Our target is a TLDc domain-containing protein from Methylomonas, possibly just one domain of it: MPAQAAIIVGGSSLLTETYLSQLENQLGEGPIALTNIFTKSPGATSVDFHNAVDNKGRTFVVMQAAEDNGNTAVIGGYNPESWNSVAHTNPTQQSSFLFNLSNSQFFLQFGAYITLNQSSYGPSFGSGYDIFVDSSLNNGYSYLATYTNTSSGNSIIDGSHYNGVNVSYGAMEVFTISQVPVPGAAWLFGSAILGLLGLKRRG

Our starting binder is a nanobody: QVQLVESGGGLVQAGGSLRLSCAASGITSPLDIMAWYRQDPGKQRALVARITDFGATVYDDSVKGRFTISRDNAKNTVHLQMNSLKPEDTAVYYCNAKDLFRSADYWGQGTQVTVSS

In silico complex, binder last:
């Protein structure tokens, strides 16, 4: 049985097949399904974000972002734990990563993972803050720190600034992540059942 | 008016220590990020150390293990403990603070640190 590509339930304006393959490969869990649980609409705020995504489990956040110098990218992050409206957290997991899909770059977690979860923040990551999204969901900041093992201060968008950069955000989408049963696994599971029910040959 | 006032700079022999301090006045909001930058002639200011209001820190590699940043949120102050100083640490040091909710970025006037060999 051929492997299935990652699937999106609920649509996306940001994720191409190439971008999905990058996320699937980086996560390293085999085929995945993404379910869109939040798409930013005009006038949406951080409260709308949290109402939609809090307590939904692990997510990818994907955003169109631009710097003042005109450079743009599709960026985001993997939160291996639920969002919540409780202030800053320092989770115990070391499996978070950020990404710039436009440049095929992944930024592994090298420091203590911190999310900015209070209801006045959009989806925000890291101690730098590596990705910061304000209450309007339209503006923020990028200063790589938690997600770099080299000199910090570079933006996730173009990597050239040493003192962080202001960011404007366009489209913004949040996806929950589940594994897709592999067709071969379904075969093995079915074969195991038939083997266990070898008594069925009598029937 | 928000003002950042640095103190603690000066002349010190190599291997010595200094403690820089910066007090923020004229602000009632929490400062999200406080930091120390240095500036060499003809160059942009470079980060030395920064600290968030929950104490998460970032250091330039050249000062790791020698410098320690700390802050007192109740007093809106930030400190840089500079140990094992080297002549290469000679620079003007600037206090910086950011209020991300207001998109505001504040700078002190700078304090000279000179490390003699």
């Amino acid at each position: 049985m051929p492997a299935q590509a990652a699937i999106i339930v609920g649509g996306s304006s940001l994720l191409t097949e190439t971008y999905l393959s990058q996320l699937e490969n980086q996560l390293g869990e085999g085929p995945i399904a993404l379910t869109n649980i939040f798409t930013k609409s005009p006038g949406a705020t951080s409260v709308d974000f949290h109402n939609a995504v809090d307590n939904k489990g692990r997510t990818f956040v994907v955003m169109q972002a631009a710097e003042d110098n005109g450079n743009t990218a599709v960026i985001g992050g993997y939160n291996p734990e639920s969002w919540n409206s409780v202030a800053h957290t320092n989770p115990t997991q070391q499996s978070s990563f950020l990404f710039n899909l436009s440049n095929s770059q992944f930024f592994l977690q090298f420091g203590a993972y911190i999310t900015l979860n209070q209801s006045s923040y959009g989806p925000s990551f890291g101690s730098g803050y590596d990705i910061f999204v304000d209450s309007s969901l339209n503006n923020g900041y990028s200063y790589l720190a938690t997600y770099t093992n080299t000199s910090s201060g570079n933006s996730i968008i173009d990597g050239s600034h040493y003192n962080g950069v202001n960011v404007s955000y366009g489209a913004m989408e949040v996806f929950t992540i589940s594994q897709v049963p592999v067709p071969g696994a379904a075969w093995l599971f079915g074969s195991a059942i038939l083997g266990l029910l070898g008594l069925k040959r009598r029937g | 008016q928000v003002q950042l006032v640095e103190s603690g700079g000066g002349l010190v022999q190599a291997g010595g220590s200094l403690r820089l301090s910066c007090a923020a006045s004229g602000i009632t909001s929490p400062l999200d990020i406080m930091a120390w930058y240095r500036q060499d002639p003809g160059k942009q200011r470079a980060l030395v150390a920064r600290i968030t209001d929950f104490g998460a820190t970032v250091y330039d590699d050249s000062v790791k293990g020698r410098f320690t940043i700390s802050r007192d949120n109740a007093k809106n102050t930030v400190h840089l403990q500079m140990n094992s100083l080297k002549p290469e640490d000679t620079a003007v040091y600037y206090c910086n603070a950011k209020d991300l909710f207001r998109s505001a970025d504040y700078w002190g006037q700078g304090t000279q640190v000179t490390v003699s060999s």

The site is rich in tyrosines. Target strands supply F132, Y141, Y143 and N166, while its loops add residues including Y113, Y121, S127, G128, Y129, Y162 and N163. We number each chain sequentially, without an antibody scheme, and every edit is on the binder. The structures here are modeled, so take each effect on binding as a prediction rather than a measurement.

## Mutant 1

We begin in CDR1 with I33->T, where the isoleucine rests against target Y129. In this mutant, predicted recognition of the target is poorer than in the parent, our best design so far. No reliable pose emerges, but the smaller, more polar threonine plausibly covers the ring less well.

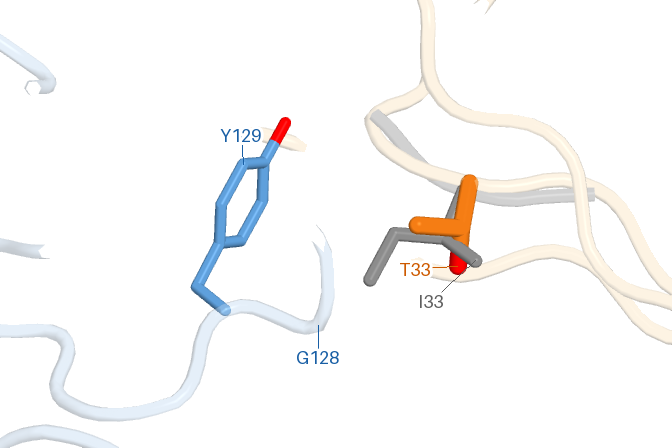
I33->T is overlaid on the parent's pose near target G128 and Y129, with the old side chain gray, the new one orange and target residues blue. Here and below, any dashes link polar atoms that lie close in one sampled model; the discussion ignores those that don't recur across predictions.

## Mutant 2

Next comes T52->S/D53->L/L100->P/F101->A. T52 and L100 meet target Y129, L100 also reaches F132, D53 grazes H88 and Y129, and F101 lies against S120 and Y121. Relative to the parent, this combination is predicted to bind worse. Its placement is uncertain, and although lost packing could explain the result, we cannot blame any single edit.

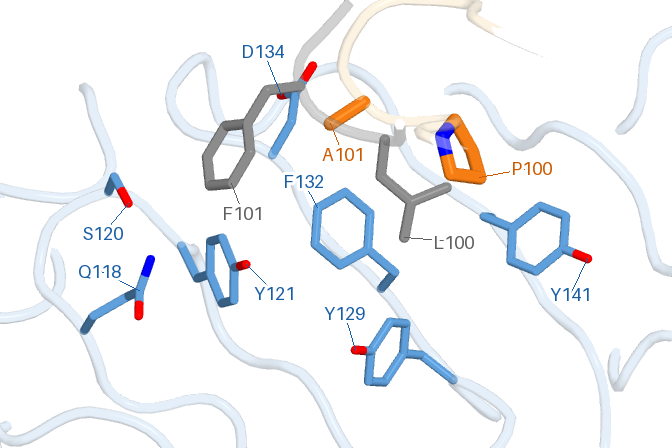
L100->P/F101->A is overlaid on the parent's pose near target S120, Y121, Y129 and F132.

## Mutant 3

L100->Y puts an aromatic ring where the CDR3 leucine touches target Y129 and F132. The edit is predicted to render the binder less potent at binding. With no dependable pose, we can only suspect that tyrosine is too bulky here.

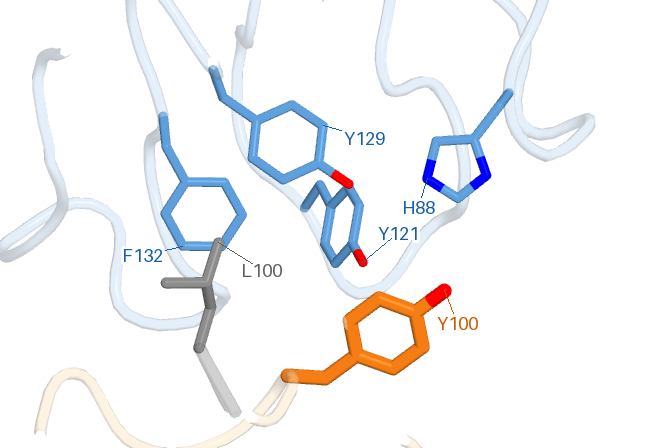
L100->Y is overlaid on the parent's pose beside target Y129 and F132.

## Mutant 4

In CDR2, R50->Y replaces an arginine that hydrogen-bonds to the backbone of target G128 and leans on Y143. Our calculations predict weaker binding. The bound arrangement is unresolved, but a rigid ring may struggle to reach that backbone as a flexible chain does.

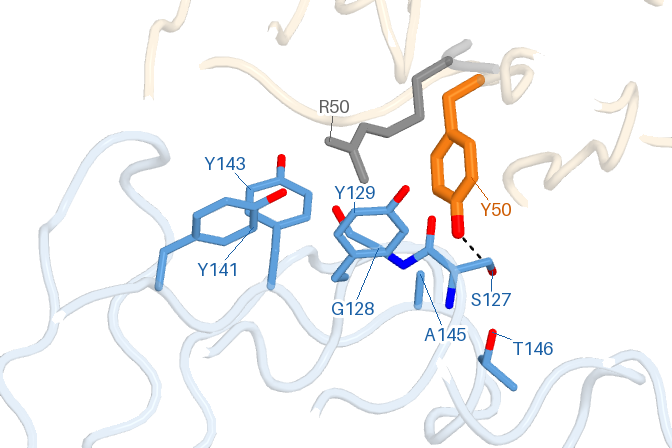
R50->Y is shown with target G128, Y141 and Y143.

## Mutant 5

R50->K changes the same arginine, beside target G128 and Y143, while keeping its charge. By prediction, this may render the binder far more potent at binding than the parent. Lysine retains the backbone bond, packs against G128 and adds a hydrogen bond to target Y141. Elsewhere, binder Y37 gains target Y162, and binder F54 trades Y129 for Q118 and Y121. The compact lysine tip may let this interface settle more closely. This mutant becomes the parent.

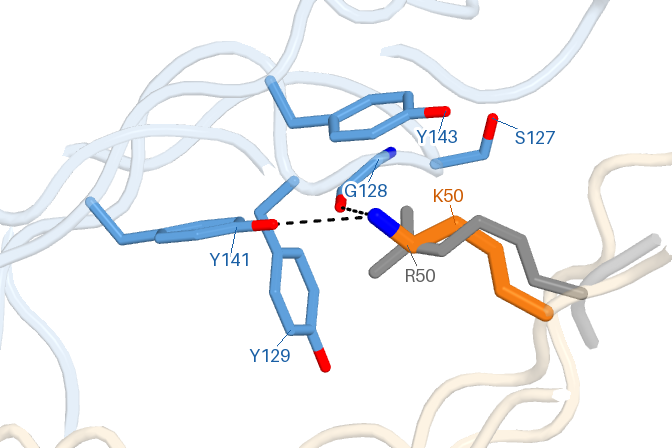
R50->K is shown with target G128, Y141 and Y143.

## Mutant 6

Now consider K50->R/A56->E/S103->G/D105->S. K50 bonds to target G128 and Y141, A56 sits against Y113 and S127, S103 brushes N166, and D105 bonds to N163. In silico, these edits should lower affinity sharply. The model finds no convincing pose. Reversing the lysine edit probably contributes, and so might placing a charge at position 56.

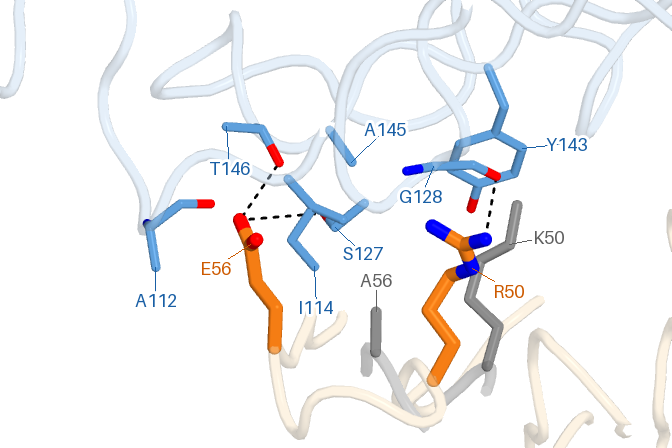
K50->R/A56->E is shown with target S127, G128 and Y143.

## Mutant 7

V58->I adds a carbon to a CDR2 valine touching target S127 and A145. Here, predicted recognition is poorer than in the parent. Isoleucine keeps only A145, and binder K98 loses its hydrogen bond to the backbone of target N163. The extra bulk may nudge the binder out of register.

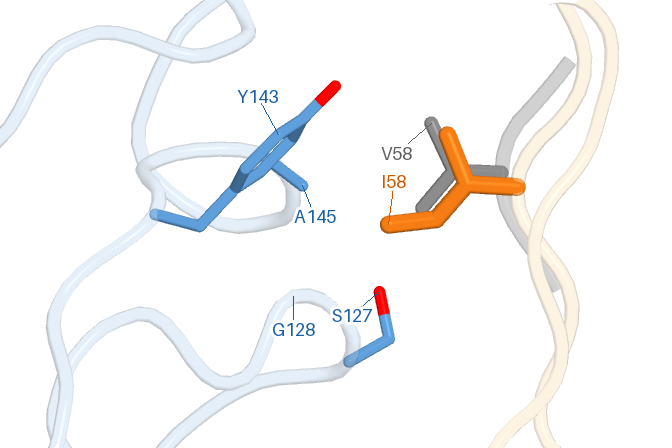
V58->I is shown with target S127 and A145.

## Mutant 8

L100->W enlarges the leucine that now nestles among target Y129, F132 and Y141. Relative to the parent, this mutant is expected to bind much worse. We have no trustworthy pose, but tyrosine and tryptophan both suggest that this aromatic cluster has little room for another ring.

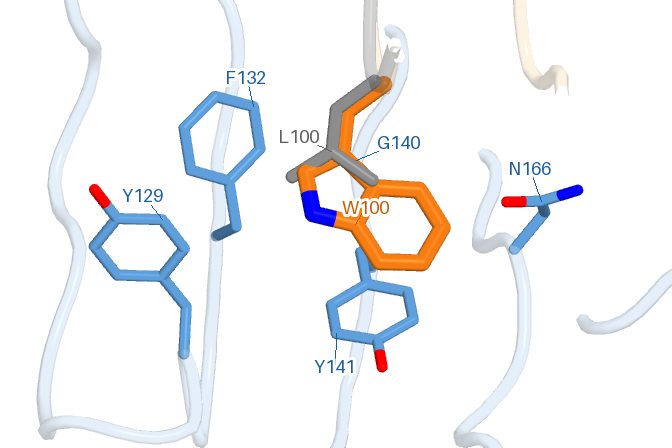
L100->W is overlaid on the parent's pose among target Y129, F132 and Y141.

## Mutant 9

A56->N introduces an amide where alanine meets target Y113 and S127. The edit is expected to render the binder far less potent at binding. Asparagine keeps S127 but loses Y113. That ring probably prefers a nonpolar neighbor, since an amide pays to shed water unless it finds a bonding partner.

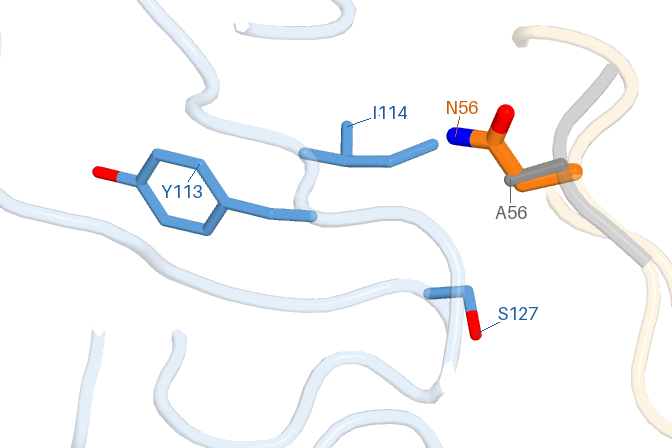
A56->N is shown with target Y113 and S127.

## Mutant 10

S103->T adds a methyl group to a CDR3 serine that only skims target N166. Our calculations predict much weaker binding. Threonine still hardly reaches N166, yet the pose shifts: binder Y37 loses its bond to target N163, and binder F54 leaves Q118 and Y121 for Y113. The local contact doesn't explain this, though a branched side chain might reshape the loop.

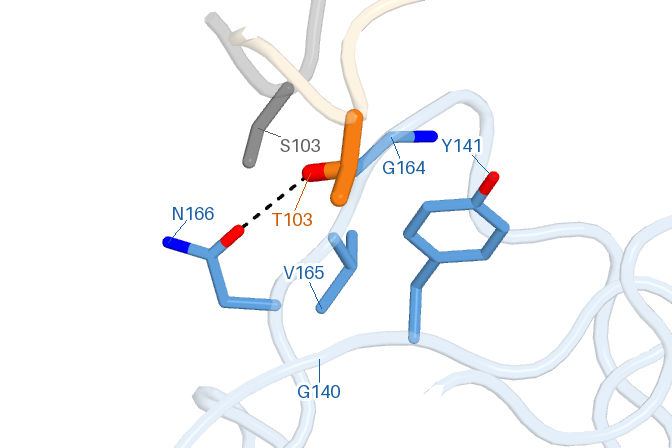
S103->T is shown near target Y141 and N166, with the parent overlaid on the mutant's pose.

## Mutant 11

Take K50->R/D53->I/F54->L/F101->G. In the parent, K50 bonds to target G128 and Y141, D53 bonds to Y129, and F54 contacts L116, Q118 and Y121, while F101 has no lasting partner. By prediction, this set may render the binder far less potent at binding. No clear pose results. The return to arginine is again a suspect, but we cannot separate the edits.

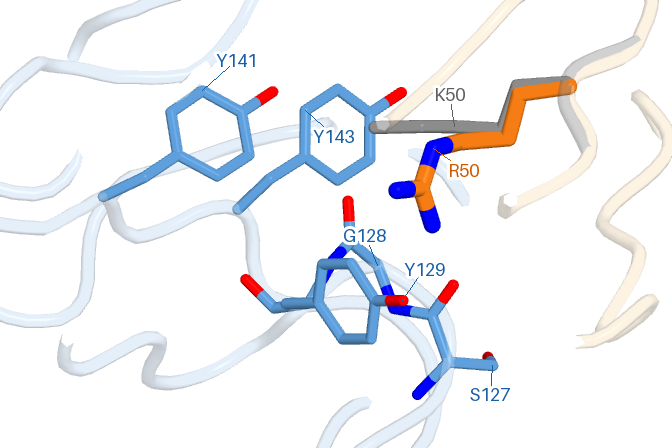
K50->R is overlaid on the parent's pose near target G128, Y141 and Y143.

## Mutant 12

K50->N/T52->L/D53->A/F54->N concentrates on CDR2. K50 holds target G128, Y141 and Y143, T52 and D53 engage Y129, and F54 lies against L116, Q118 and Y121. In silico, affinity should fall steeply. The mutant cannot be placed reliably, perhaps because so many neighboring contacts are disturbed together.

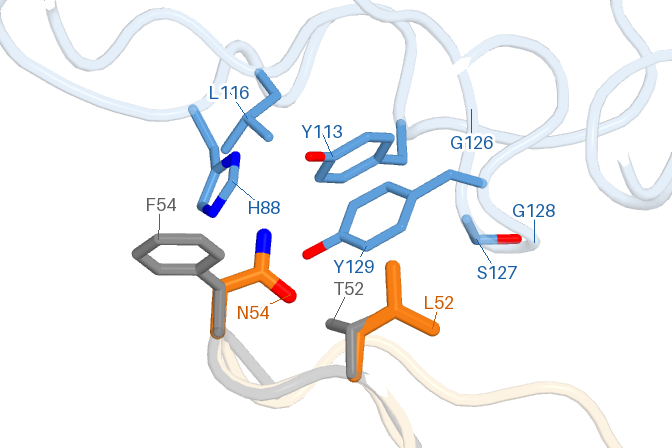
T52->L/F54->N is overlaid on the parent's pose near target H88, L116 and Y129.

## Mutant 13

D53->I/A56->L/N96->L/S103->G spans CDR2 and CDR3. D53 bonds to target Y129, A56 touches Y113 and S127, and N96 and S103 graze N163 and N166, respectively. In this mutant, predicted recognition is improved over the parent.

L56 keeps alanine's partners, while I53, L96 and G103 make only glancing contact. Binder Y37 moves its hydrogen bond from target N163 to the backbone of Y162. Leucine may cover target Y113 more fully, though no edit is tested alone. We carry the whole set forward.

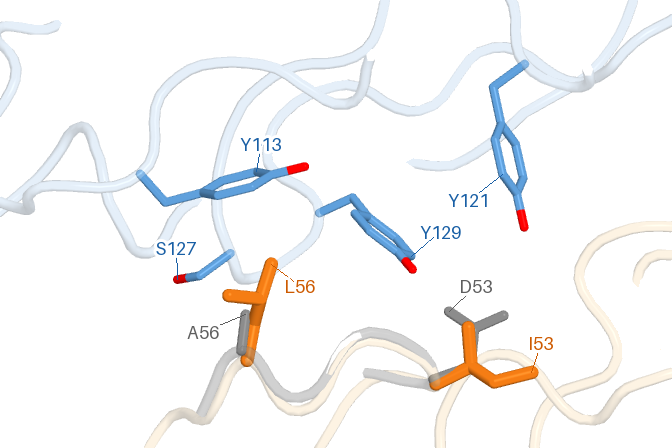
D53->I/A56->L is shown with target Y113, Y121, S127 and Y129.

## Mutant 14

Next is K50->R/F54->E/V58->E/L96->W. K50 engages target G128, Y141 and Y143, and F54 contacts H88, L116, Q118 and Y121. V58 touches target A145, and L96 skims N163. Relative to the parent, this mutant is predicted to bind better.

E54 hydrogen-bonds to target Y121 and Y129, E58 bonds to Y143, W96 rests against N163, and R50 keeps lysine's hydrogen bonds. Binder K98 exchanges its bond to target N163 for one to N166. Tyrosine hydroxyls are good partners for carboxylates, so the new contacts may outweigh any cost of arginine. This becomes the parent.

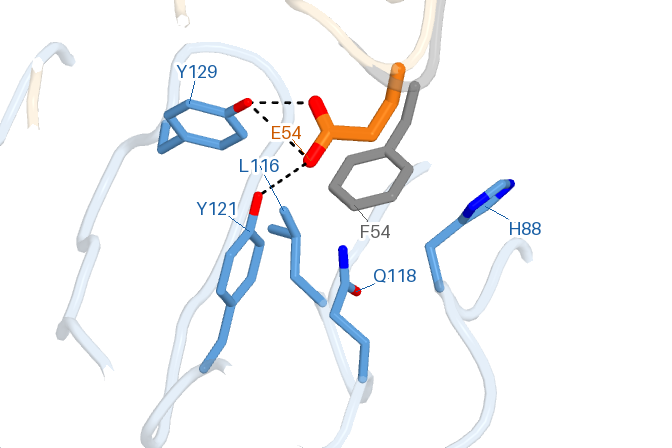
F54->E is shown with target Q118, Y121 and Y129.

## Mutant 15

L56->W enlarges the leucine lying against target Y113 and S127. The edit is predicted to leave the binder about as potent at binding as before. Tryptophan additionally reaches target H88, L116 and Y129, but binder E54 loses its bond to Y121. Gain and loss may cancel, and the parent keeps its leucine.

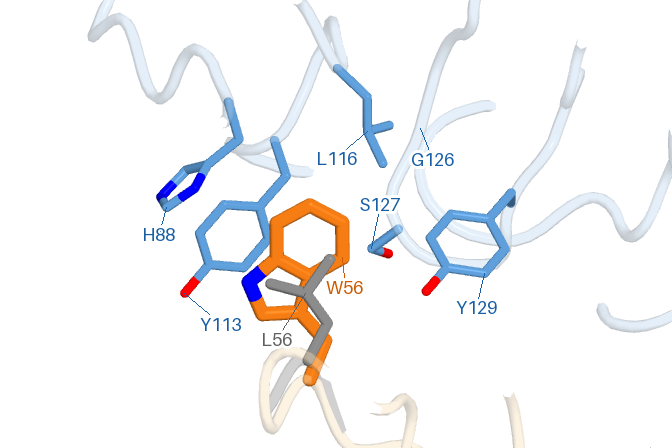
L56->W is shown with target H88, Y113, L116, S127 and Y129.

## Mutant 16

R50->K/E58->V restores two earlier residues. R50 bonds to target G128 and Y141 and leans on Y143, which also bonds to binder E58. Our calculations predict stronger binding.

Lysine keeps arginine's contacts, while valine gives up the Y143 bond and settles against target S127 and A145. Binder L56 gains target L116, and binder Y37 and D105 engage N163. A closer fit around lysine would agree with its earlier solo result, though valine may help too. We keep both edits.

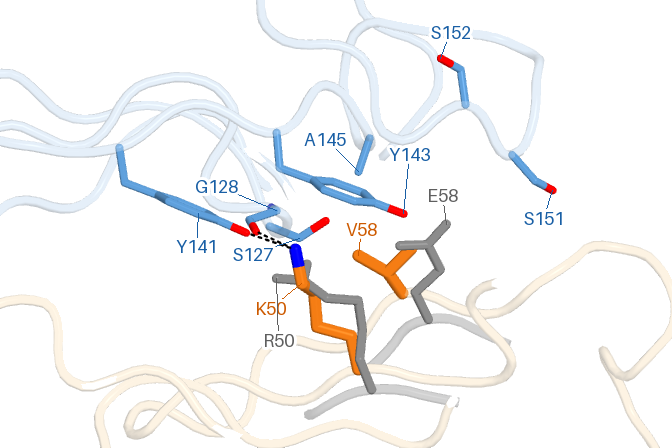
R50->K/E58->V is shown with target S127, G128, Y141, Y143 and A145.

## What the predictions favor

Mutant 16 is our best design, with far better predicted binding than the start. It carries R50->K/D53->I/F54->E/A56->L/N96->W/S103->G, and its interface is modeled with confidence.

Here is its sequence: QVQLVESGGGLVQAGGSLRLSCAASGITSPLDIMAWYRQDPGKQRALVAKITIEGLTVYDDSVKGRFTISRDNAKNTVHLQMNSLKPEDTAVYYCWAKDLFRGADYWGQGTQVTVSS

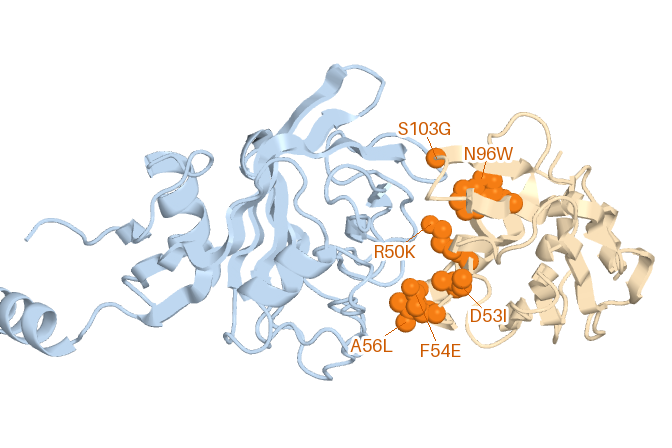
The whole final complex shows the target in pale blue and the binder in pale orange, with side chains that differ from the start as orange spheres.

So what does this target want? The predictions favor lysine at binder position 50, bonding to the target's G128 backbone and Y141 while resting on Y143. It is the only edit that improves predicted binding on its own. Around target Y129, they favor keeping binder I33, T52 and L100, with that leucine also fitting against F132 and Y141.

Position 56 appears to need a nonpolar side chain against target Y113, with tryptophan offering no clear advantage over leucine. Valine suits position 58, beside target S127 and A145. Glutamate at 54 bonds to target Q118, Y121 and Y129, and tryptophan at 96 covers N163, although their benefit is seen only jointly. Binder Y37, Q44 and W107 surround target Y162, while binder D105 bonds to N163, and K98 and the G103 backbone bond to N166.

The predictions argue against aromatic rings at binder positions 50 and 100, polar replacements at 33 and 56, isoleucine at 58 and threonine at 103. At those last two positions, even one added carbon lowers predicted affinity.